# Design review: a nanobody against a carboxymuconolactone decarboxylase-like protein

The starting design is a 114-residue nanobody set against a largely helical surface of a carboxymuconolactone decarboxylase-like domain-containing protein from Bacillota. All structures and binding outcomes here are computed, and none has been tested experimentally.

Target: MSYIDERKENGEMNKELVKSAPEIMKAFGDLHAEYTKESATTLVEKEMVALGISITIKCIPCMLAHITSFKKAGGTREQLVDVIKTCILMNGGPGTAYGAKALKMYDELD

Starting design: QVQLVESGGGLVQAGGSLRLSCAASGSISSYYAVGWYRQAPGKQRELVAAILSDGGINYADSVKGRFTLSRDNAKNTVYLQMNSLKPEDTAVYYCNVLYFLEYWGQGTQVTVSS

Predicted structure:
Amino acid sequence: MSYIDERKENGEMNKELVKSAPEIMKAFGDLHAEYTKESATTLVEKEMVALGISITIKCIPCMLAHITSFKKAGGTREQLVDVIKTCILMNGGPGTAYGAKALKMYDELD
Amino acid sequence: QVQLVESGGGLVQAGGSLRLSCAASGSISSYYAVGWYRQAPGKQRELVAAILSDGGINYADSVKGRFTLSRDNAKNTVYLQMNSLKPEDTAVYYCNVLYFLEYWGQGTQVTVSS
Repeated sequence: MSYIDERKENGEMNKELVKSAPEIMKAFGDLHAEYTKESATTLVEKEMVALGISITIKCIPCMLAHITSFKKAGGTREQLVDVIKTCILMNGGPGTAYGAKALKMYDELD
Repeated sequence: QVQLVESGGGLVQAGGSLRLSCAASGSISSYYAVGWYRQAPGKQRELVAAILSDGGINYADSVKGRFTLSRDNAKNTVYLQMNSLKPEDTAVYYCNVLYFLEYWGQGTQVTVSS
């Protein structure tokens, strides 16, 4: 299954979660909207931090979502490689394993 | 749920113009990104243009200077003005929004004849 397919599947599961828990999921959406407002950091910078966290906690769905947001904001493959270097410095082997997955997501996701 | 309704596709001669519209059921000012992707036969779907939550607009290099993305927040509608169209622009164009979840329109065909 490709990362495009996996992202689509995650989106459909999350739609069912929204139907089941609409109030908490609306509050989460409002948190997301607040996070993305203009501030001291650019959207690309925000997504680079989110990717560093997502790789570190090994959250594949988080990585799929933030690679998507990162690419929409104009994040480059070279910037992603720099995030991965930080993950390797701080996490070692898992940084390489999940960093490699993030690169493949970047190359596969539209 | 976000519902997207696309319009404005069609057949046009090279050098011509089209304007695509996408009406969203929710407030587009709260979305992380709203815009357009396209997919030509046998090719991977690609970003054409997106308006981001900070007001910035990203364009694919292949369309810069020819396409203009704009929005009308009161109508929850985003527009893609496509000028100086080339046969290479022939594709199905998809409206796309990203809140914390991603939503796609059904697509509208744009065909540019030589």

Numbering runs sequentially along each chain, without an antibody scheme. The binder's CDR3 lies across the target's helices, with F100 against target V18, M25, F28, G29 and H32. In CDR1, binder Y32 rests among target H32, T36, L43, E47 and S69, while CDR2 covers T36, L43, K72 and A73. Binder Y37, N96 and E102 make polar contacts with target K72, and framework R45 pairs with target D110.

Each candidate is compared with its parent, the best design so far. Substitutions are always in the binder.

## 1. L52K+Y99L

The binder receives L52K+Y99L, and the predicted outcome is a steep decline, with no reliable placement on the target. In the parent, L52 lies against target L43, K72 and A73, and Y99 hydrogen-bonds to the backbone of target G29. Lysine brings positive charge near K72 and leucine cannot make that bond, so either could be responsible.

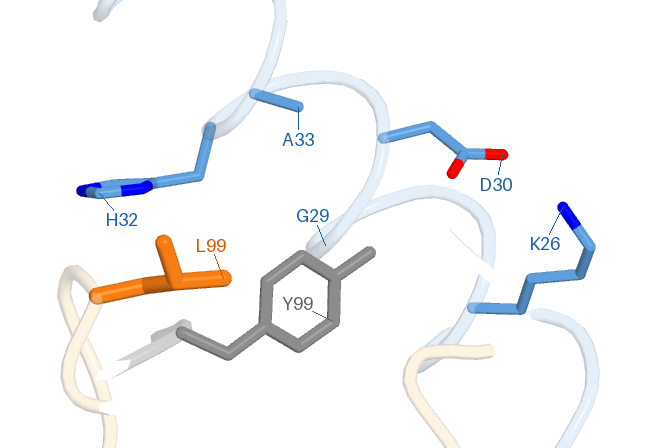
Y99L near target G29, D30 and H32, with the old side chain in gray, the new one in orange and target residues in blue. The close-ups each come from a single predicted structure, whose polar contacts are dashed; only those that persist from model to model count as bonds in the text.

## 2. F100L

F100L yields a looser predicted binder. Leucine keeps target F28, G29 and H32 but no longer reaches V18 and M25, and binder Y37 and Q44 lose contacts near the target's C-terminus. Despite small gains elsewhere, the shorter side chain seems to cover too little of the hydrophobic patch in this parent.

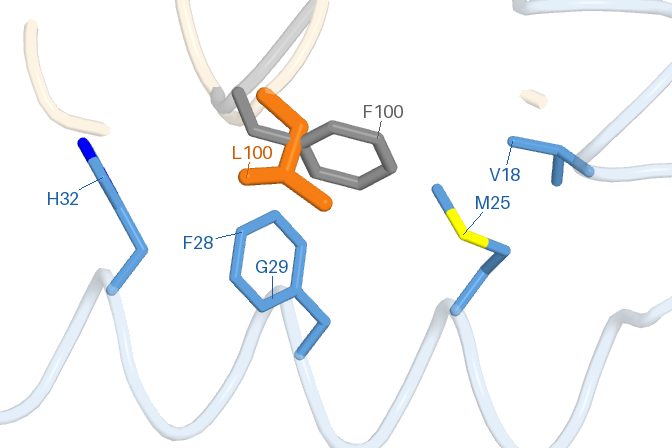
F100L beside target V18, M25, F28 and H32.

## 3. N58T+E102Y

Variant N58T+E102Y is modelled as a severely compromised binder whose position is uncertain. Binder N58 normally hydrogen-bonds to the backbone of target K72, and E102 forms salt bridges with R7 and K72. Losing the acid between two positive residues is a plausible cause, though the shorter threonine may also contribute.

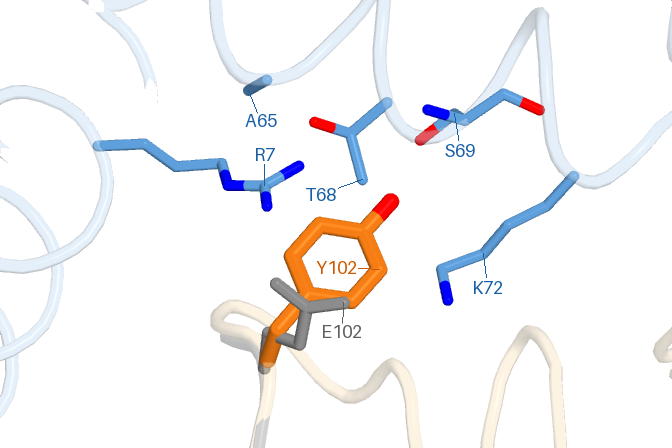
E102Y, overlaid on the parent's pose, near target R7 and K72.

## 4. L52F+L101V

Judged against the parent, L52F+L101V confers greatly diminished predicted binding, and no convincing complex emerges. Phenylalanine may crowd the space by target L43, K72 and A73, while valine may fall short of target N14 and K15, which L101 touches. Their effects cannot be separated.

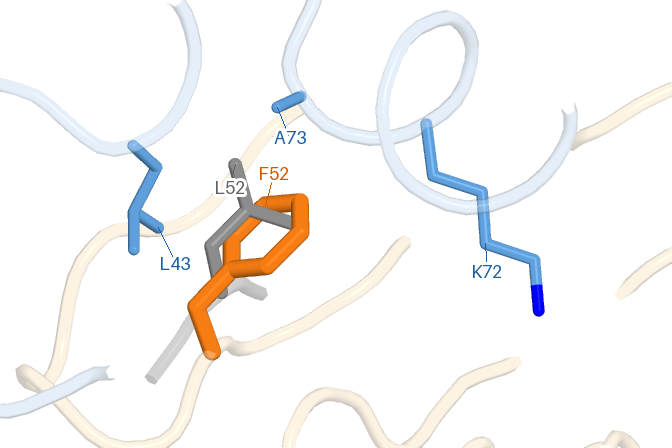
L52F beside target L43, K72 and A73.

## 5. Y32I+Y103D

With Y32I+Y103D, computed binding falls sharply and the pose becomes unreliable. Isoleucine lacks the ring and hydroxyl of binder Y32, which fits among target H32, T36 and L43 and hydrogen-bonds to E47 and the S69 backbone. Aspartate also removes the ring lying against target K15, so neither loss is tested alone.

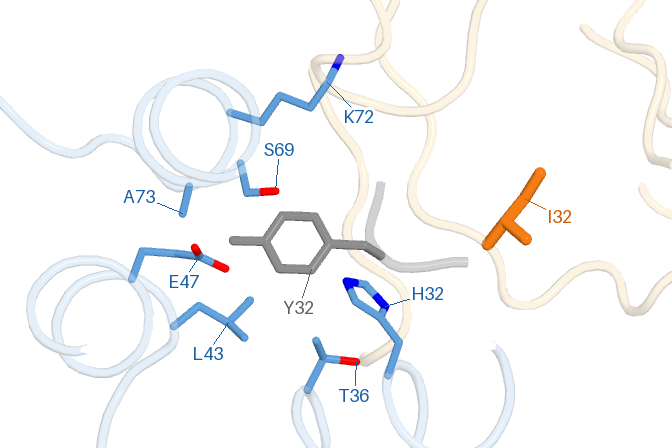
Y32I, overlaid on the parent's pose, among target H32, T36, L43, E47 and S69.

## 6. L101F

L101F gives a binder expected to hold the target more loosely. The ring keeps target N14 and reaches V18 and M25, but both it and binder Y103 lose K15. Since F100 already covers V18 and M25 in the parent, the exchange probably adds little.

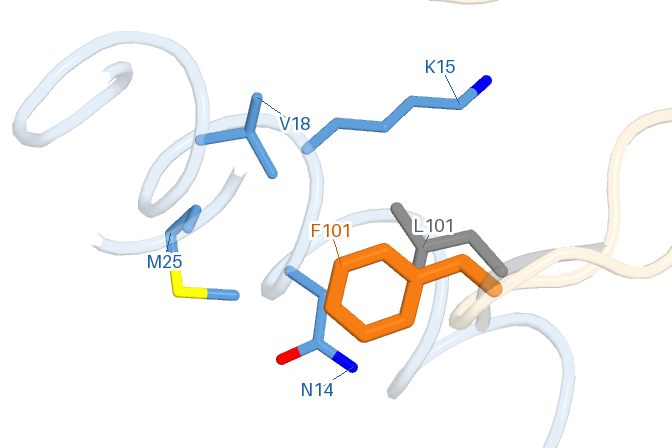
L101F beside target N14, K15, V18 and M25.

## 7. F100R

Variant F100R behaves in the prediction as a much weaker binder, without a dependable pose. A charged side chain replaces the ring against target V18, M25 and F28. This greasy surface probably cannot repay the cost of stripping water from arginine.

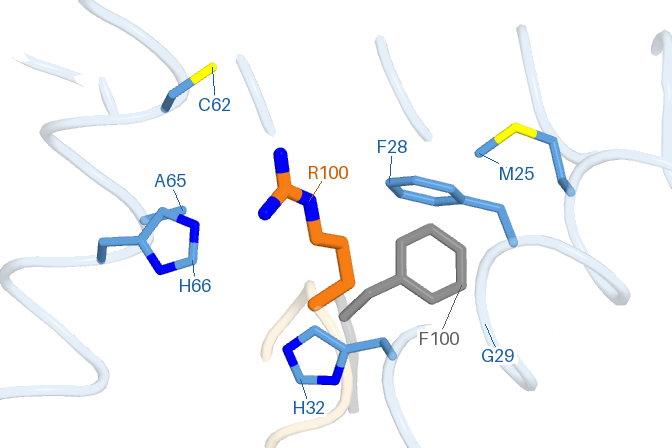
F100R near target M25, F28, H32 and H66.

## 8. D54V+F100M

Relative to the parent, D54V+F100M greatly reduces predicted binding and leaves the docking unresolved. Binder D54 touches target L43, and F100 covers the patch around F28. Both replacements are hydrophobic, which evidently is not enough; methionine's flexibility or an altered CDR2 turn could be at fault.

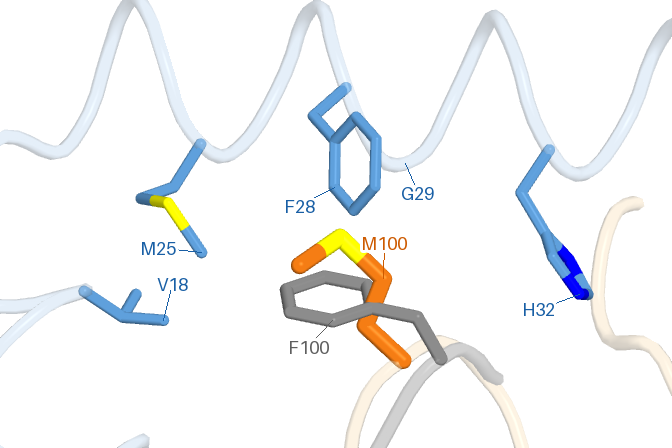
F100M beside target V18, M25, F28 and H32.

## 9. N58L+F100V

The next change is N58L+F100V, and the computed result is a large decline with no trustworthy pose. Leucine cannot reproduce N58's hydrogen bond to the target's K72 backbone, and valine has much less reach toward M25 and F28 than phenylalanine. Either loss could matter.

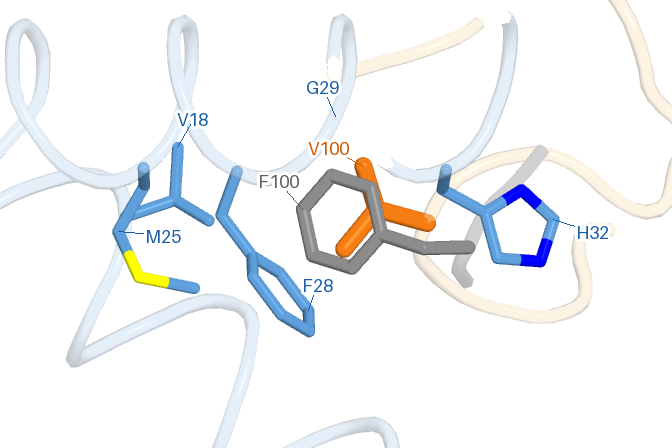
F100V, overlaid on the parent's pose, near target M25, F28 and H32.

## 10. Y99R

Y99R yields a tighter predicted binder and becomes the parent. Tyrosine's contact and backbone hydrogen bond with target G29 give way to a salt bridge with target D30. A long, positive side chain appears to suit this polar edge of the site, unlike the hydrophobic patch facing its neighbor.

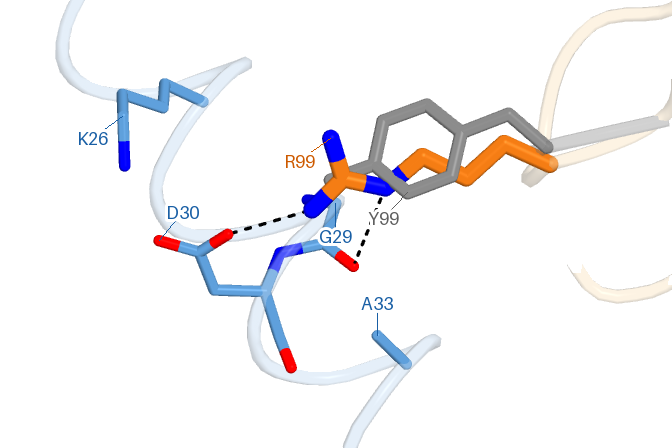
Y99R near target G29 and D30.

## 11. L98Y+F100L

Variant L98Y+F100L is modelled as an improved binder, and both substitutions are carried forward. Y98 meets target S69 and K72 as leucine did, but with a broader surface. L100 touches target F28, G29 and H32, whereas F100 in this parent touches M25 and F28. Binder E102 loses its salt bridge to target R7.

F100L alone lowered predicted binding in the starting design, so either tyrosine outweighs that cost or leucine fits better between Y98 and R99.

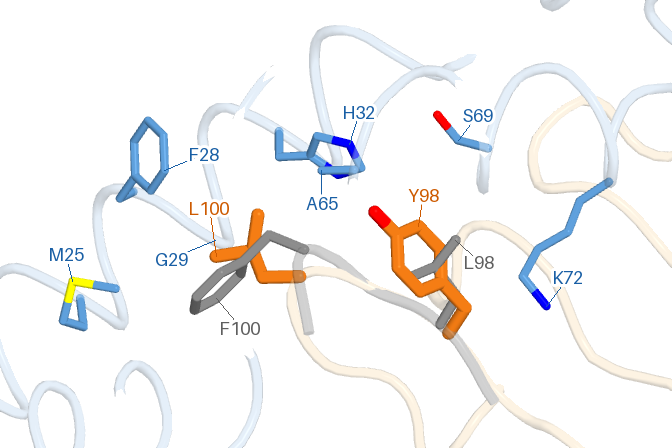
L98Y and F100L near target F28, H32, S69 and K72.

## 12. S53P

Against the new parent, S53P confers diminished predicted binding. Serine hydrogen-bonds to both the side chain and backbone of target T36, while proline only rests against T36 and L43. Binder D54 also loses target E38 and L43, suggesting that the rigid ring costs both polar bonding and loop fit.

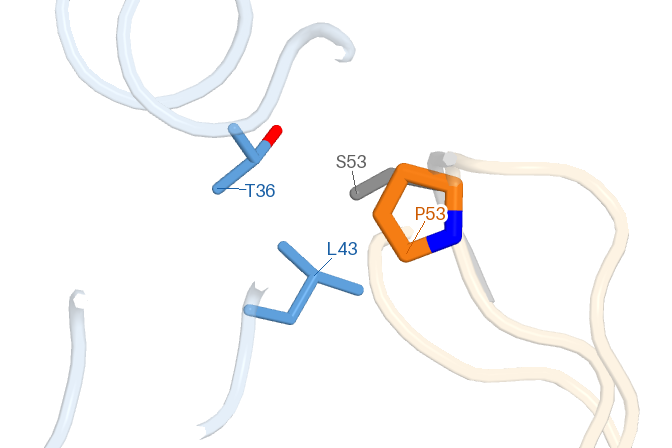
S53P beside target T36 and L43.

## 13. R99Y+L100F

Restoring two starting residues with R99Y+L100F produces a decline in predicted binding. Y99 regains its bond to the target's G29 backbone, F100 lies against N14, M25 and F28 but leaves H32, and E102 recovers target R7.

The contacts do not readily explain the result, especially as R99 in this parent only grazes target H32 and no longer pairs with D30. Still, R99 and L100 together are preferred beside Y98.

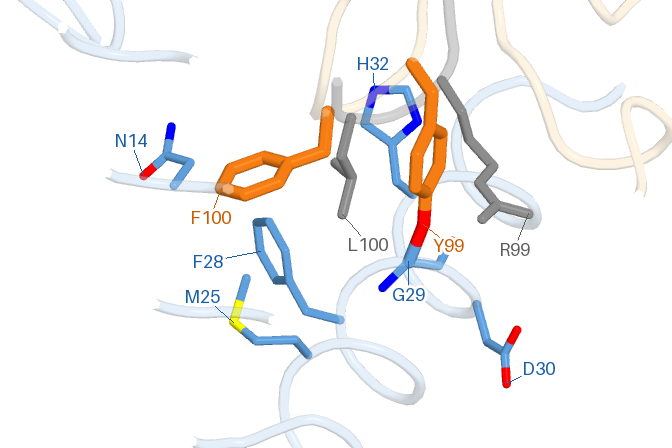
R99Y and L100F near target M25, F28, G29 and H32.

## 14. S30R+S53D

S30R+S53D gives a binder predicted to be tighter, and it becomes the parent. Binder S30 only brushes target A33, and R30 finds no lasting partner. D53 keeps a hydrogen bond to target T36, though not the one to its backbone.

Elsewhere, binder Y98 gains target T68, and R99 settles against target H32 with a hydrogen bond. The benefit may therefore be indirect, and neither substitution can claim it alone.

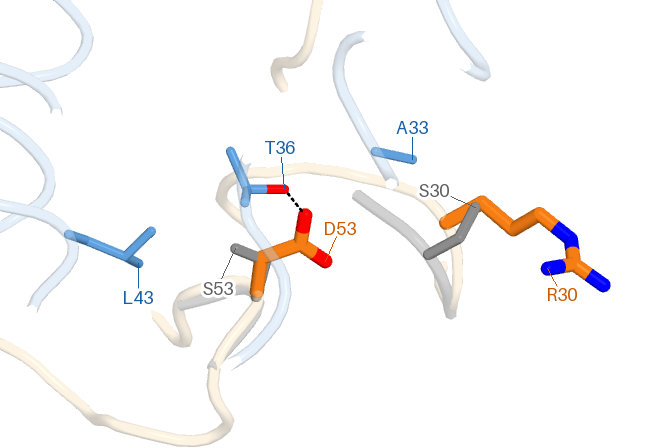
S30R and S53D near target A33, T36 and L43.

## 15. D53W

Variant D53W is computed to be a badly compromised binder that cannot be placed reliably. A large indole replaces the small aspartate hydrogen-bonded to target T36. Together with the proline result, this suggests that the position needs a compact polar group.

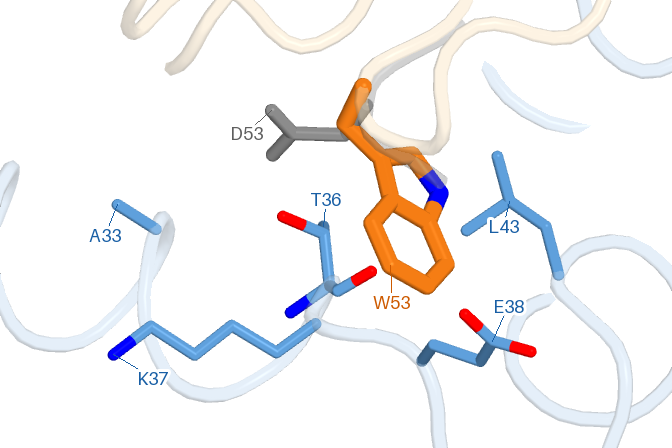
D53W near target T36, K37, E38 and L43.

## 16. L52K

Compared with the parent, L52K confers far weaker predicted binding and no credible pose. Tested alone, it shows that losing this leucine is damaging in itself. Lysine probably fails because it puts charge against the nonpolar L43 and A73 of the target, next to the like charge of K72.

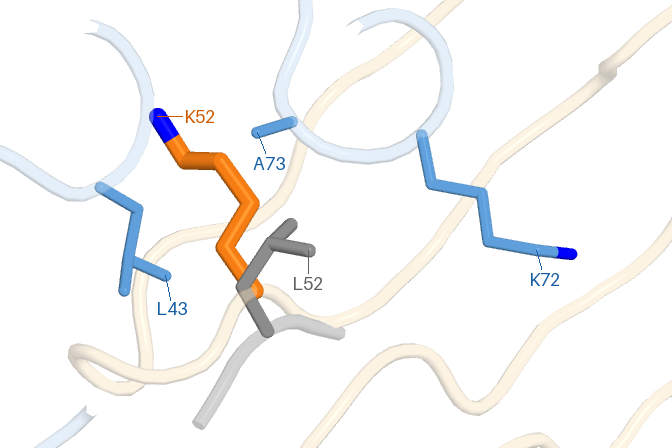
L52K, overlaid on the parent's pose, beside target L43, K72 and A73.

## 17. Y98F+L100Y

The binder receives Y98F+L100Y, and predicted binding declines. F98 keeps target T68, S69 and K72 but lacks the hydroxyl that bonds to the A65 backbone. Y100 leaves target G29 and H32 for M25 and a hydrogen bond to N14, keeping F28, while binder R99 loses a bond to target T36. The missing hydroxyl and the larger residue at 100 are both plausible causes.

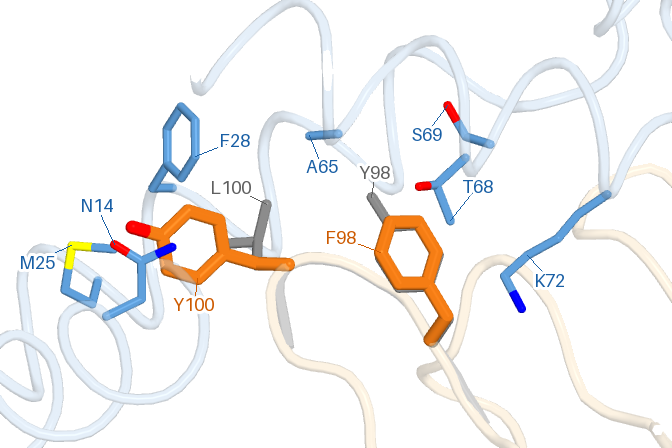
Y98F and L100Y near target N14, F28, A65 and K72.

## 18. Y98L

Y98L yields a far looser predicted binder. Leucine retains only target K72, giving up T68, S69 and the hydrogen bond to A65. This single reversion shows how much the current design depends on tyrosine, probably for both its ring and its hydroxyl.

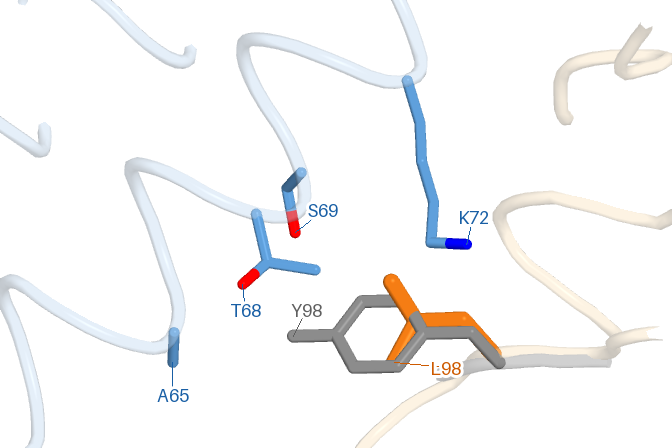
Y98L beside target A65, T68, S69 and K72.

## 19. Y32V+L52N

Variant Y32V+L52N is modelled as a much poorer binder, with no well-defined complex. Valine removes the ring among target H32, T36 and L43, along with its bond to the S69 backbone. Asparagine puts a polar group against target L43 and A73. Both plausibly weaken the same region, but their shares are unknown.

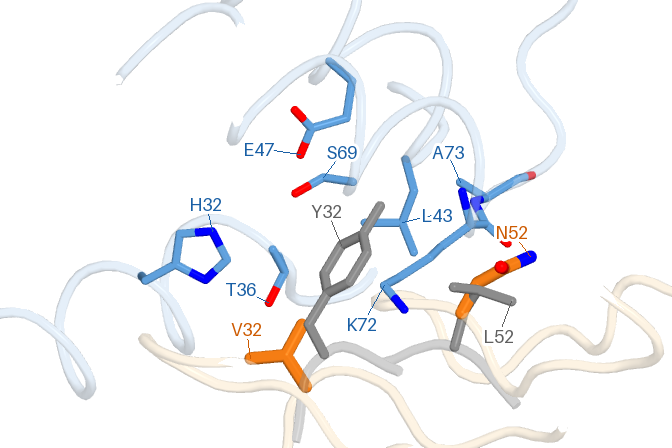
Y32V and L52N, overlaid on the parent's pose, near target H32, L43, S69 and A73.

## The resulting design

The best design is candidate 14, which carries S30R+S53D+L98Y+Y99R+F100L. Its interface is modelled with confidence, and its predicted binding is far better than that of the starting design.

Final design: QVQLVESGGGLVQAGGSLRLSCAASGSISRYYAVGWYRQAPGKQRELVAAILDDGGINYADSVKGRFTLSRDNAKNTVYLQMNSLKPEDTAVYYCNVYRLLEYWGQGTQVTVSS

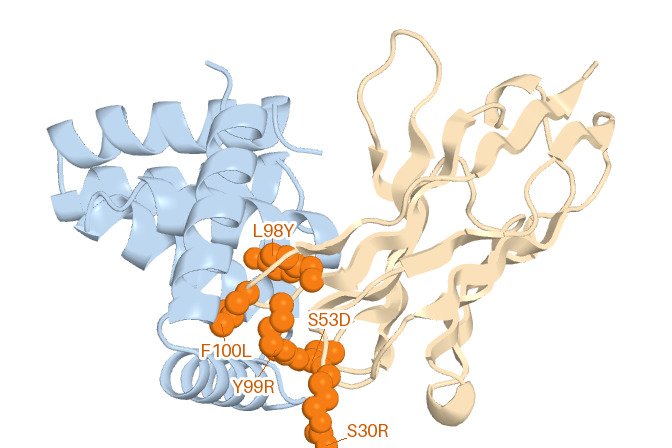
The final complex, with the target in pale blue, the binder in pale orange and side chains that differ from the start as orange spheres.

## What this target wants

The predictions favor a binder that surrounds target K72. Binder Y98 and L52 lie against it, Y37, N58 and N96 supply hydrogen bonds, and E102 supplies a counter-charge. The clearest evidence is for tyrosine at 98 and leucine at 52. Binder Y32, N58 and E102 also look worth keeping, though they were changed only in pairs. Y37, N96 and the R45 salt bridge to target D110 remain untested.

Near target F28, the models favor a hydrophobic residue at binder position 100: phenylalanine in the starting loop, but leucine in combination with Y98 and R99. Leucine is preferred to phenylalanine at 101, against target N14 and K15. The polar edge suits arginine at 99, which ends up bonded to target H32 and T36, and a small hydrogen-bonding residue at 53, facing T36.

The predictions argue against positive charge at binder positions 52 and 100, proline or great bulk at 53, and a return to leucine at 98. Because the preference at 100 appears to depend on its neighbors, positions 98 to 100 are best evaluated together.